Substitutions in a minibinder for a bacterial DUF2279 domain-containing protein

The target, a DUF2279 domain-containing protein from bacteria, is represented by this sequence: MDGWFGADKMKHFFLSAFIQSMAYSSARAAGASHDGAFVSATAATVGFGVGREIYDGRVKRAFSYKDLVWDGAGLAAGMVLVNNARR

The starting binder is: SKLAREATALFAKENLKFIGSDDKQAKVLFGGEGAAKDYVDDKEKKVNKKIDKDKKASKKEKKALKKRIKNALDEQYNILKGKVKMFEFMHNN

Predicted starting complex, target first:
Amino acid sequence: MDGWFGADKMKHFFLSAFIQSMAYSSARAAGASHDGAFVSATAATVGFGVGREIYDGRVKRAFSYKDLVWDGAGLAAGMVLVNNARR
Amino acid sequence: SKLAREATALFAKENLKFIGSDDKQAKVLFGGEGAAKDYVDDKEKKVNKKIDKDKKASKKEKKALKKRIKNALDEQYNILKGKVKMFEFMHNN
């Protein structure tokens, strides 16, 4: 049931990437430097992903380490895209 | 500045709405670069409208803030284009 691939895993990937880059752009709009926006956005994304998986484990009894892997992959993709966009 | 904080808060609020909406995310991912551009342009319009409504900030302050918002949105559009390309690759393979 909790496979490595599928729509729910793509959702974890893209949601993490979206959170990271949206937090980055919000910080940039507020006047933060690239480095400050990058670090704060990465921290927010890590916090969201861990918080969501704790919630899923405690409340829904649906913890999935595979979801965390895809959360991390999405974060990494977002970090690459943000670095490329700063040019 | 109070205006700068309010405008960037609106910017962030629109980002949160996007993150919380499967429909908005899907519209951009399936709609491609055109949908990504439309999303970014709509957000710029909303934020600029808020800046234009302010009666206390100077014209110079408003111009500087609009430029900062546009620069942030240009970065966001470039990042969204990359995500659209990743989605198209994953969807087709």
């Amino acid at each position: 049931m909790d496979g490595w691939f599928g729509a729910d895993k793509m959702k974890h990937f893209f949601l993490s990437a979206f959170i990271q880059s949206m937090a980055y752009s919000s910080a940039r709009a507020a006047g933060a430097s690239h480095d400050g926006a990058f670090v704060s956005a990465t921290a927010a994304t890590v916090g969201f992903g861990v918080g969501r998986e704790i919630y899923d484990g405690r409340v829904k009894r649906a913890f999935s380490y595979k979801d965390l892997v895809w959360d991390g992959a999405g974060l990494a993709a977002g970090m690459v895209l943000v670095n490329n966009a700063r040019r | 500045s109070k205006l700068a904080r309010e405008a960037t808060a609106l910017f962030a609020k629109e980002n949160l709405k996007f993150i919380g909406s499967d429909d908005k995310q899907a519209k951009v991912l399936f709609g491609g670069e055109g949908a990504a551009k439309d999303y970014v342009d709509d957000k710029e319009k909303k934020v600029n409208k808020k800046i234009d409504k302010d009666k206390k900030a100077s014209k110079k302050e408003k111009k500087a803030l609009k430029k900062r918002i546009k620069n942030a949105l240009d970065e966001q559009y470039n990042i969204l284009k990359g995500k659209v390309k990743m989605f198209e690759f994953m969807h087709n393979n």

All structures, and all verdicts on whether binding rises, falls or holds, are computed rather than measured.

Suppose we change the binder's Phe11 to Tyr and Arg68 to Ile: what happens to binding? Predicted binding decreases sharply. In the starting design, Phe11 rests on target Ser25, Ser26 and Ala29, while Arg68 hydrogen-bonds to the backbone of target Ala29 and touches Gly31. The variant has no reliable pose, and this step cannot separate the two substitutions. The starting design remains the parent, the best design so far, on which each step builds.

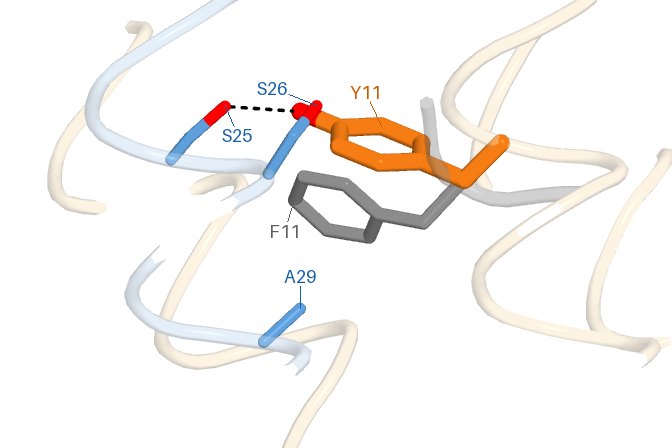
Phe11 to Tyr, with the old side chain gray, the new one orange, and target Ser25, Ser26 and Ala29 blue. In every panel, a dashed line is a polar contact in that particular model; a bond that most other predictions lack is treated as absent in the text.

Is binder Ile19 to Met harmful or helpful? Harmful, the prediction says, so isoleucine stays. Both side chains lie against target Ile19 and Met22, so the contacts do not explain the loss. Stiff, branched isoleucine may suit this greasy patch better than flexible methionine.

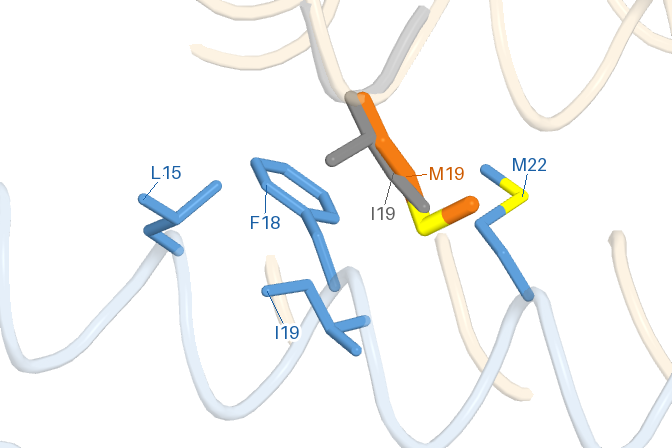
Binder Ile19 to Met beside target Leu15, Phe18, Ile19 and Met22.

How would you describe the joint impact of binder Asp22 to Glu, Glu75 to Asp, Gln76 to Trp and Ile79 to Leu? Negative for predicted binding, and the set is dropped. Glu22 keeps the salt bridge to target Lys11, but the shorter Asp75 loses the one to target Arg28. Trp76 gains contact with target Phe18 and Ser21 while giving up a hydrogen bond to Ser25, and Leu79 leaves target Tyr24 and Ala85. Binder Asn15 and Lys83 also lose hydrogen bonds, so the polar losses may outweigh the new packing.

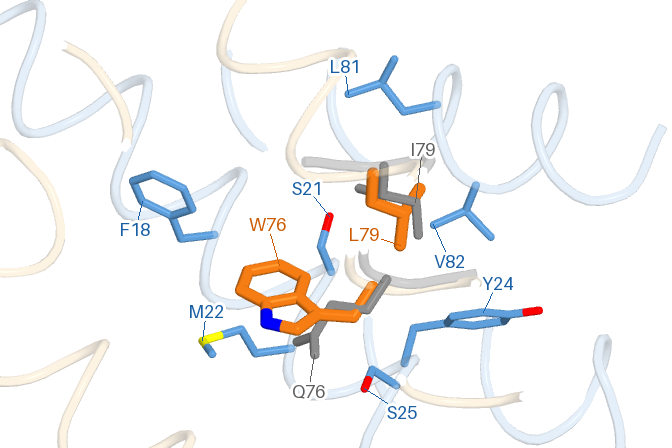
Ile79 to Leu and Gln76 to Trp near target Phe18, Ser21, Tyr24 and Ser25.

With binder Ile79 to His, is binding tightened or loosened? Tightened, by the look of the prediction, and this becomes the parent. His79 stays against target Ser21, Tyr24 and Val82 but releases Leu81 and Ala85. The contacts alone do not explain the gain, though a polar ring may be a better neighbor for serine and tyrosine.

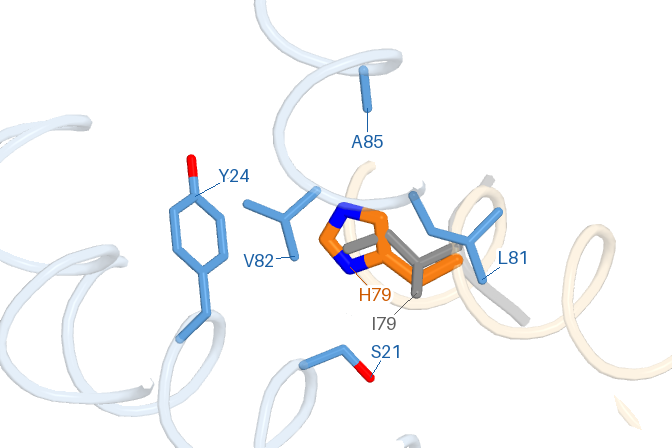
Ile79 to His among target Ser21, Tyr24, Leu81, Val82 and Ala85.

What happens if we change binder Phe11 to Met, Tyr39 to His, Ile69 to Val and Glu75 to Asn? Computed binding decreases greatly, and the parent stands. There, Phe11 covers target Ser25, Ser26 and Ala29, Tyr39 meets target Met22, Ile69 grazes target Ala29, and Glu75 pairs with target Arg28. The variant cannot be placed with confidence, so it is unclear which change matters.

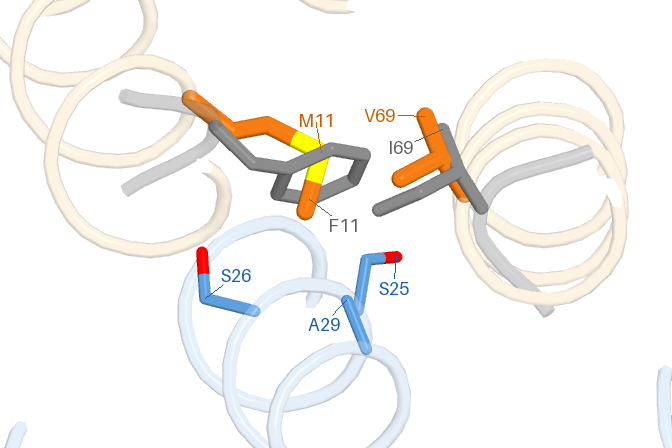
Phe11 to Met and Ile69 to Val near target Ser25, Ser26 and Ala29.

Are binder Ala72 to Thr and Glu75 to Tyr harmful or helpful? Very harmful, as modelled, and neither is kept. Ala72 fits against target Arg28 and Ala29, and Glu75 forms a salt bridge with that arginine. Two larger side chains might crowd this spot, but there is no dependable pose to check.

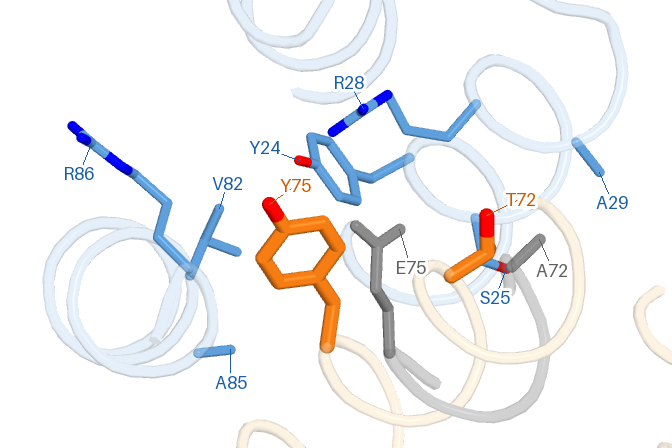
Glu75 to Tyr and Ala72 to Thr near target Tyr24, Arg28 and Ala29.

How would you describe the impact of binder Phe11 to Tyr alone? Negligible in the prediction, so the parent keeps phenylalanine. Tyrosine preserves the ring's packing and adds a hydrogen bond to target Ser25, but binder Asn15 and Gln76 lose theirs to that serine, perhaps an even trade. This points to Arg68 to Ile as the likelier problem in the first step, although the parent has since changed.

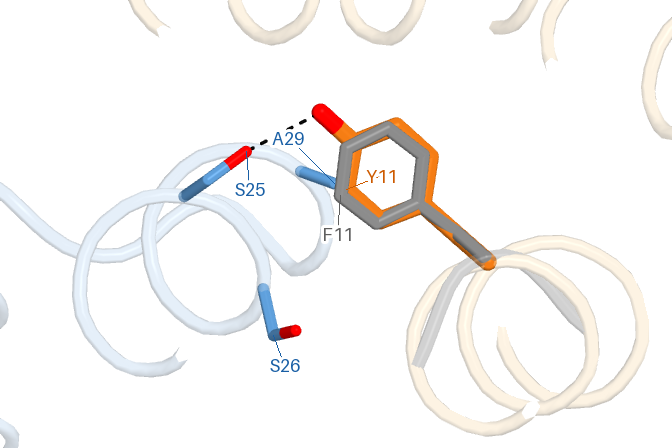
Phe11 to Tyr beside target Ser25, Ser26 and Ala29.

With binder Glu75 to Asp and Lys83 to Ile, is binding tightened or loosened? Tightened, going by the model, and both pass into the parent. Asp75 gives up the salt bridge to target Arg28. Ile83 loses lysine's hydrogen bond to target Ser21 but keeps Ala17, Phe18 and Leu81 and adds Phe14. Binder Gln76 now bonds to target Ser21, and binder Ile19 reaches target Leu15 and Phe18. Replacing a charge in such oily surroundings plausibly helps, but neither substitution is tested alone.

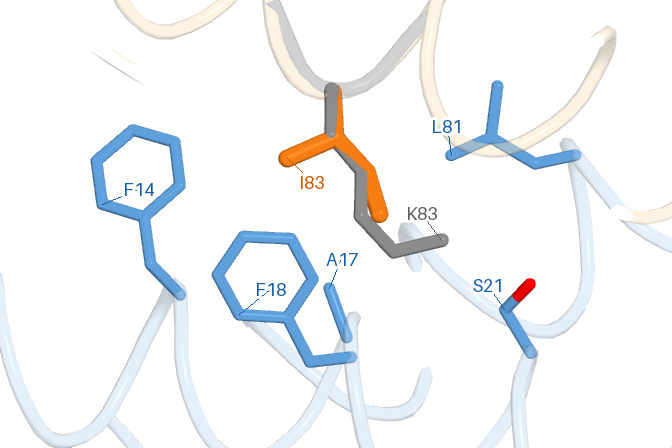
Lys83 to Ile among target Phe14, Ala17, Phe18, Ser21 and Leu81.

What happens to binding if we change binder Ala72 to Ser? Predicted binding stays about the same, and the parent is unchanged. Serine still touches target Ala29 and adds a hydrogen bond to its backbone, but loses contact with Arg28. Binder Gln76 also loses its bond to target Ser21, so the gains and losses may cancel.

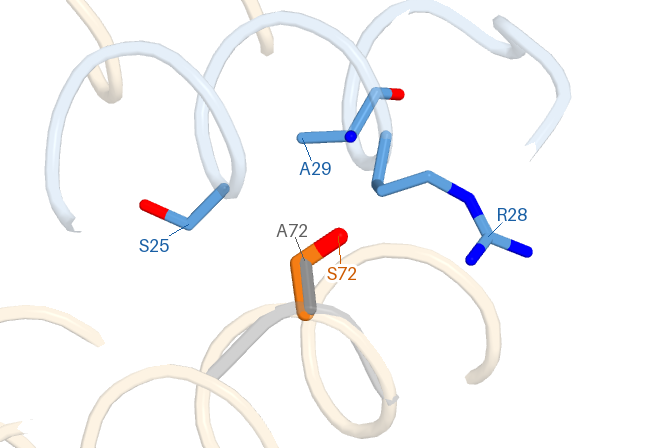
Ala72 to Ser beside target Ser25, Arg28 and Ala29.

Are binder Phe18 to Leu and Ile83 to Thr harmful or helpful? Severely harmful to computed binding, so both are discarded. Leu18 keeps target Met22 but loses target Phe18. Thr83 holds only target Phe14, letting go of Ala17, Phe18 and Leu81. Smaller side chains probably leave this hydrophobic surface poorly covered, despite new contacts from binder His79 and Met90.

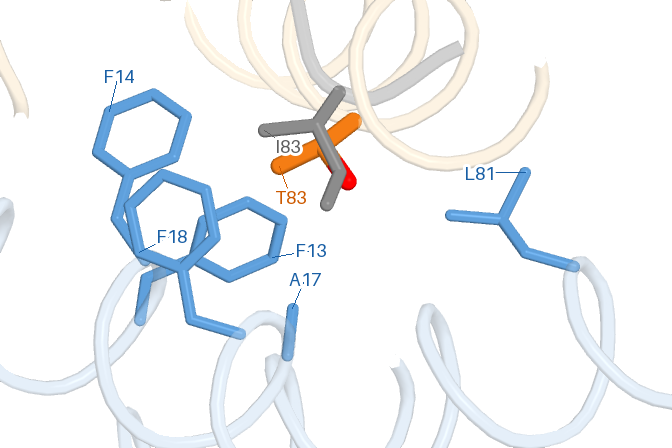
Ile83 to Thr near target Phe13, Phe14, Ala17, Phe18 and Leu81.

How would you describe the impact of binder Gln76 to Ile and Ile83 to Ala? Strongly negative, by prediction, and the parent stays. No trustworthy pose emerges. Isoleucine cannot reproduce Gln76's hydrogen bonds to target Ser21 and Ser25, and alanine is probably too short to span target Phe14, Ala17, Phe18 and Leu81. Either could contribute.

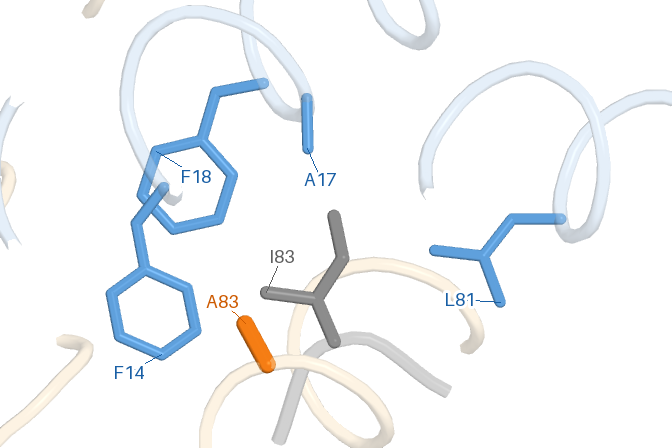
Ile83 to Ala near target Phe14, Ala17, Phe18 and Leu81.

With binder Ala12 to Ile, Val40 to Leu, Asn71 to Asp and Ala72 to Ser, is binding tightened or loosened? Tightened, according to the prediction, and all four join the parent. Ile12 settles on target Ser26, which alanine only brushed. Asp71 forms a salt bridge with target Arg87, where asparagine had no lasting contact, and Ser72 hydrogen-bonds to the backbone of target Ser25 and Ala29. Position 40 has no steady target contact before or after. Ser72 alone was neutral, so the gain probably needs at least one of its companions.

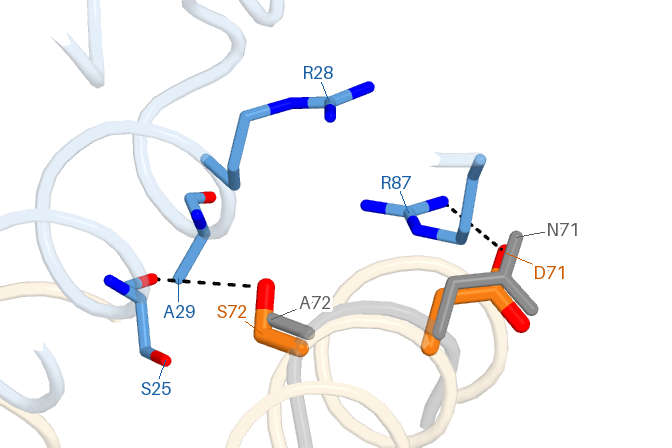
Ala72 to Ser and Asn71 to Asp near target Ser25, Arg28, Ala29 and Arg87.

Suppose we change binder Met86 to Ser: what happens? Modelled binding decreases steeply, so methionine stays. Its long side chain lies across target Phe13, Ala77 and Leu81, whereas serine just skims Phe13. This patch seems to need nonpolar reach.

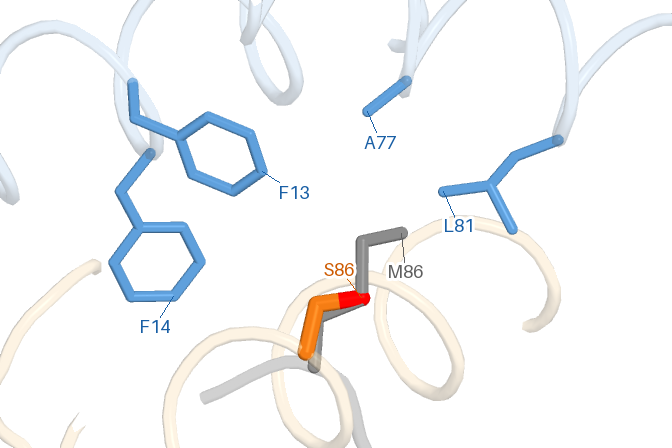
Met86 to Ser near target Phe13, Phe14, Ala77 and Leu81.

Are binder Asn15 to His and Ile19 to Val harmful or helpful? Very harmful in the prediction, and neither is carried forward. His15 still touches target Met22 but lacks asparagine's hydrogen bonds to that residue's backbone and to target Ser26. Val19 retains target Ile19 while losing Leu15, Phe18 and Met22. Polar anchoring and packing shrink together, so their effects cannot be separated.

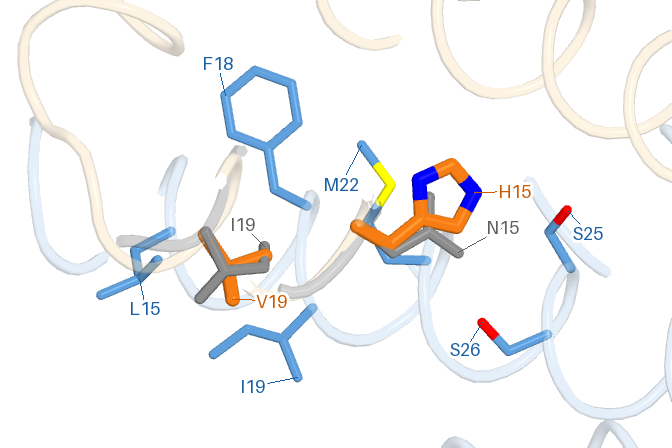
Binder Ile19 to Val and Asn15 to His near target Leu15, Phe18, Ile19, Met22 and Ser26.

How would you describe the impact of binder Gln76 to Phe? Strongly negative, as computed, so the parent holds. Glutamine rests on target Ser25, and phenylalanine adds target Phe18, Ser21 and Met22. Yet binder Phe11 comes away from target Ser25, Ser26 and Ala29. The bulky ring may gain its own contacts by shifting the binder out of a better fit.

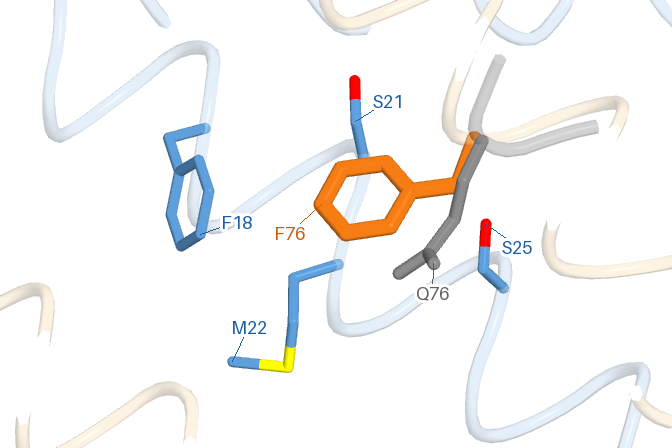
Gln76 to Phe among target Phe18, Ser21, Met22 and Ser25.

With binder Arg68 to Met, is binding tightened or loosened? Greatly loosened, the model suggests, and arginine is retained. The variant finds no convincing pose. Methionine cannot donate arginine's side-chain hydrogen bond to the backbone of target Ala29, next to the contact with Gly31. Isoleucine in the first step could not either, which suggests that the bond or the positive charge matters.

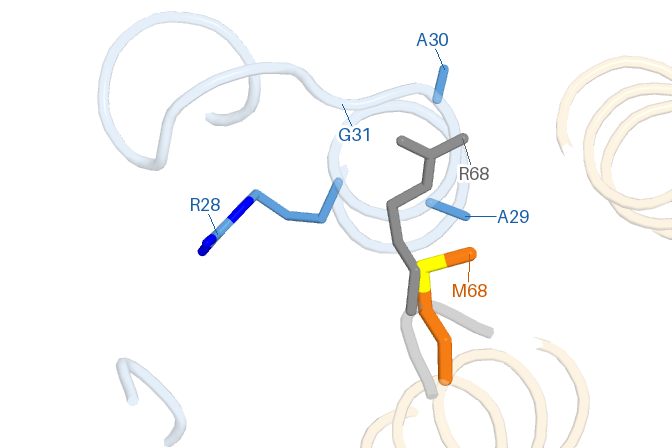
Arg68 to Met near target Arg28, Ala29, Ala30 and Gly31.

What happens if we change binder Met90 to Ile? Predicted binding decreases sharply, and the substitution is dropped. Methionine lies against target Phe13 and Phe14, while isoleucine makes no lasting contact. Being hydrophobic is apparently not enough here, and a longer, unbranched chain may be needed to reach those rings.

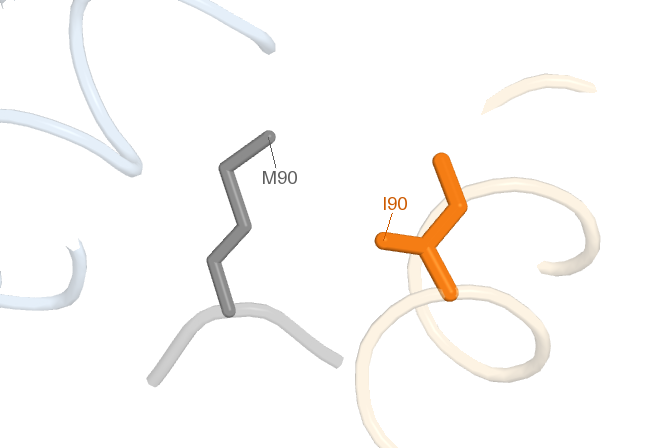
Met90 to Ile, with the old binder laid onto the new pose.

Is binder Gln76 to Thr harmful or helpful? Highly harmful to expected binding, so glutamine stays. Gln76 sits against target Ser25, and the variant gives no reliable pose for comparison. Threonine is polar too, but short and branched. Taken with the tryptophan, isoleucine and phenylalanine variants, this suggests that the site suits a slender polar side chain with some length.

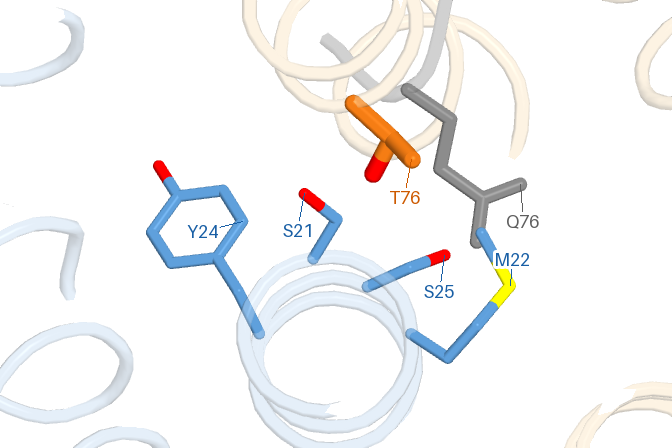
Gln76 to Thr near target Ser21, Met22, Tyr24 and Ser25.

The best design overall is predicted to bind far better than the start. It carries Ala12 to Ile, Val40 to Leu, Asn71 to Asp, Ala72 to Ser, Glu75 to Asp, Ile79 to His and Lys83 to Ile.

Its sequence is: SKLAREATALFIKENLKFIGSDDKQAKVLFGGEGAAKDYLDDKEKKVNKKIDKDKKASKKEKKALKKRIKDSLDDQYNHLKGIVKMFEFMHNN

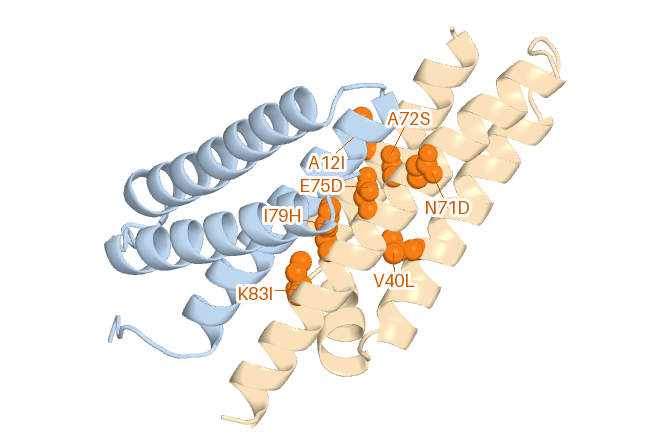
The final complex, with the target pale blue, the binder pale orange and side chains that differ from the start as orange spheres.

The predictions favor a binder that covers the target's hydrophobic face, around Phe13, Phe14, Phe18, Met22 and Leu81, with substantial nonpolar side chains: binder Phe18, Ile19, Ile83, Met86 and Met90. Along the target's serines, they favor a ring at binder position 11 and polar Asn15, Gln76 and His79, the last of which hydrogen-bonds to target Ser21 in the final model. Binder Arg68 appears to anchor the edge at target Ala29. Binder Asp71 and Asp75 pair with target Arg87, though they, like Ile12, Ser72 and Ile83, improve the design only as members of groups.

The predictions argue against shortening the hydrophobic side chains, exchanging isoleucine and methionine at binder positions 19 and 90, making position 68 nonpolar, or putting an aromatic or branched residue at 76. They favor side chains whose length and polarity match the site, even over ones that touch more of the target.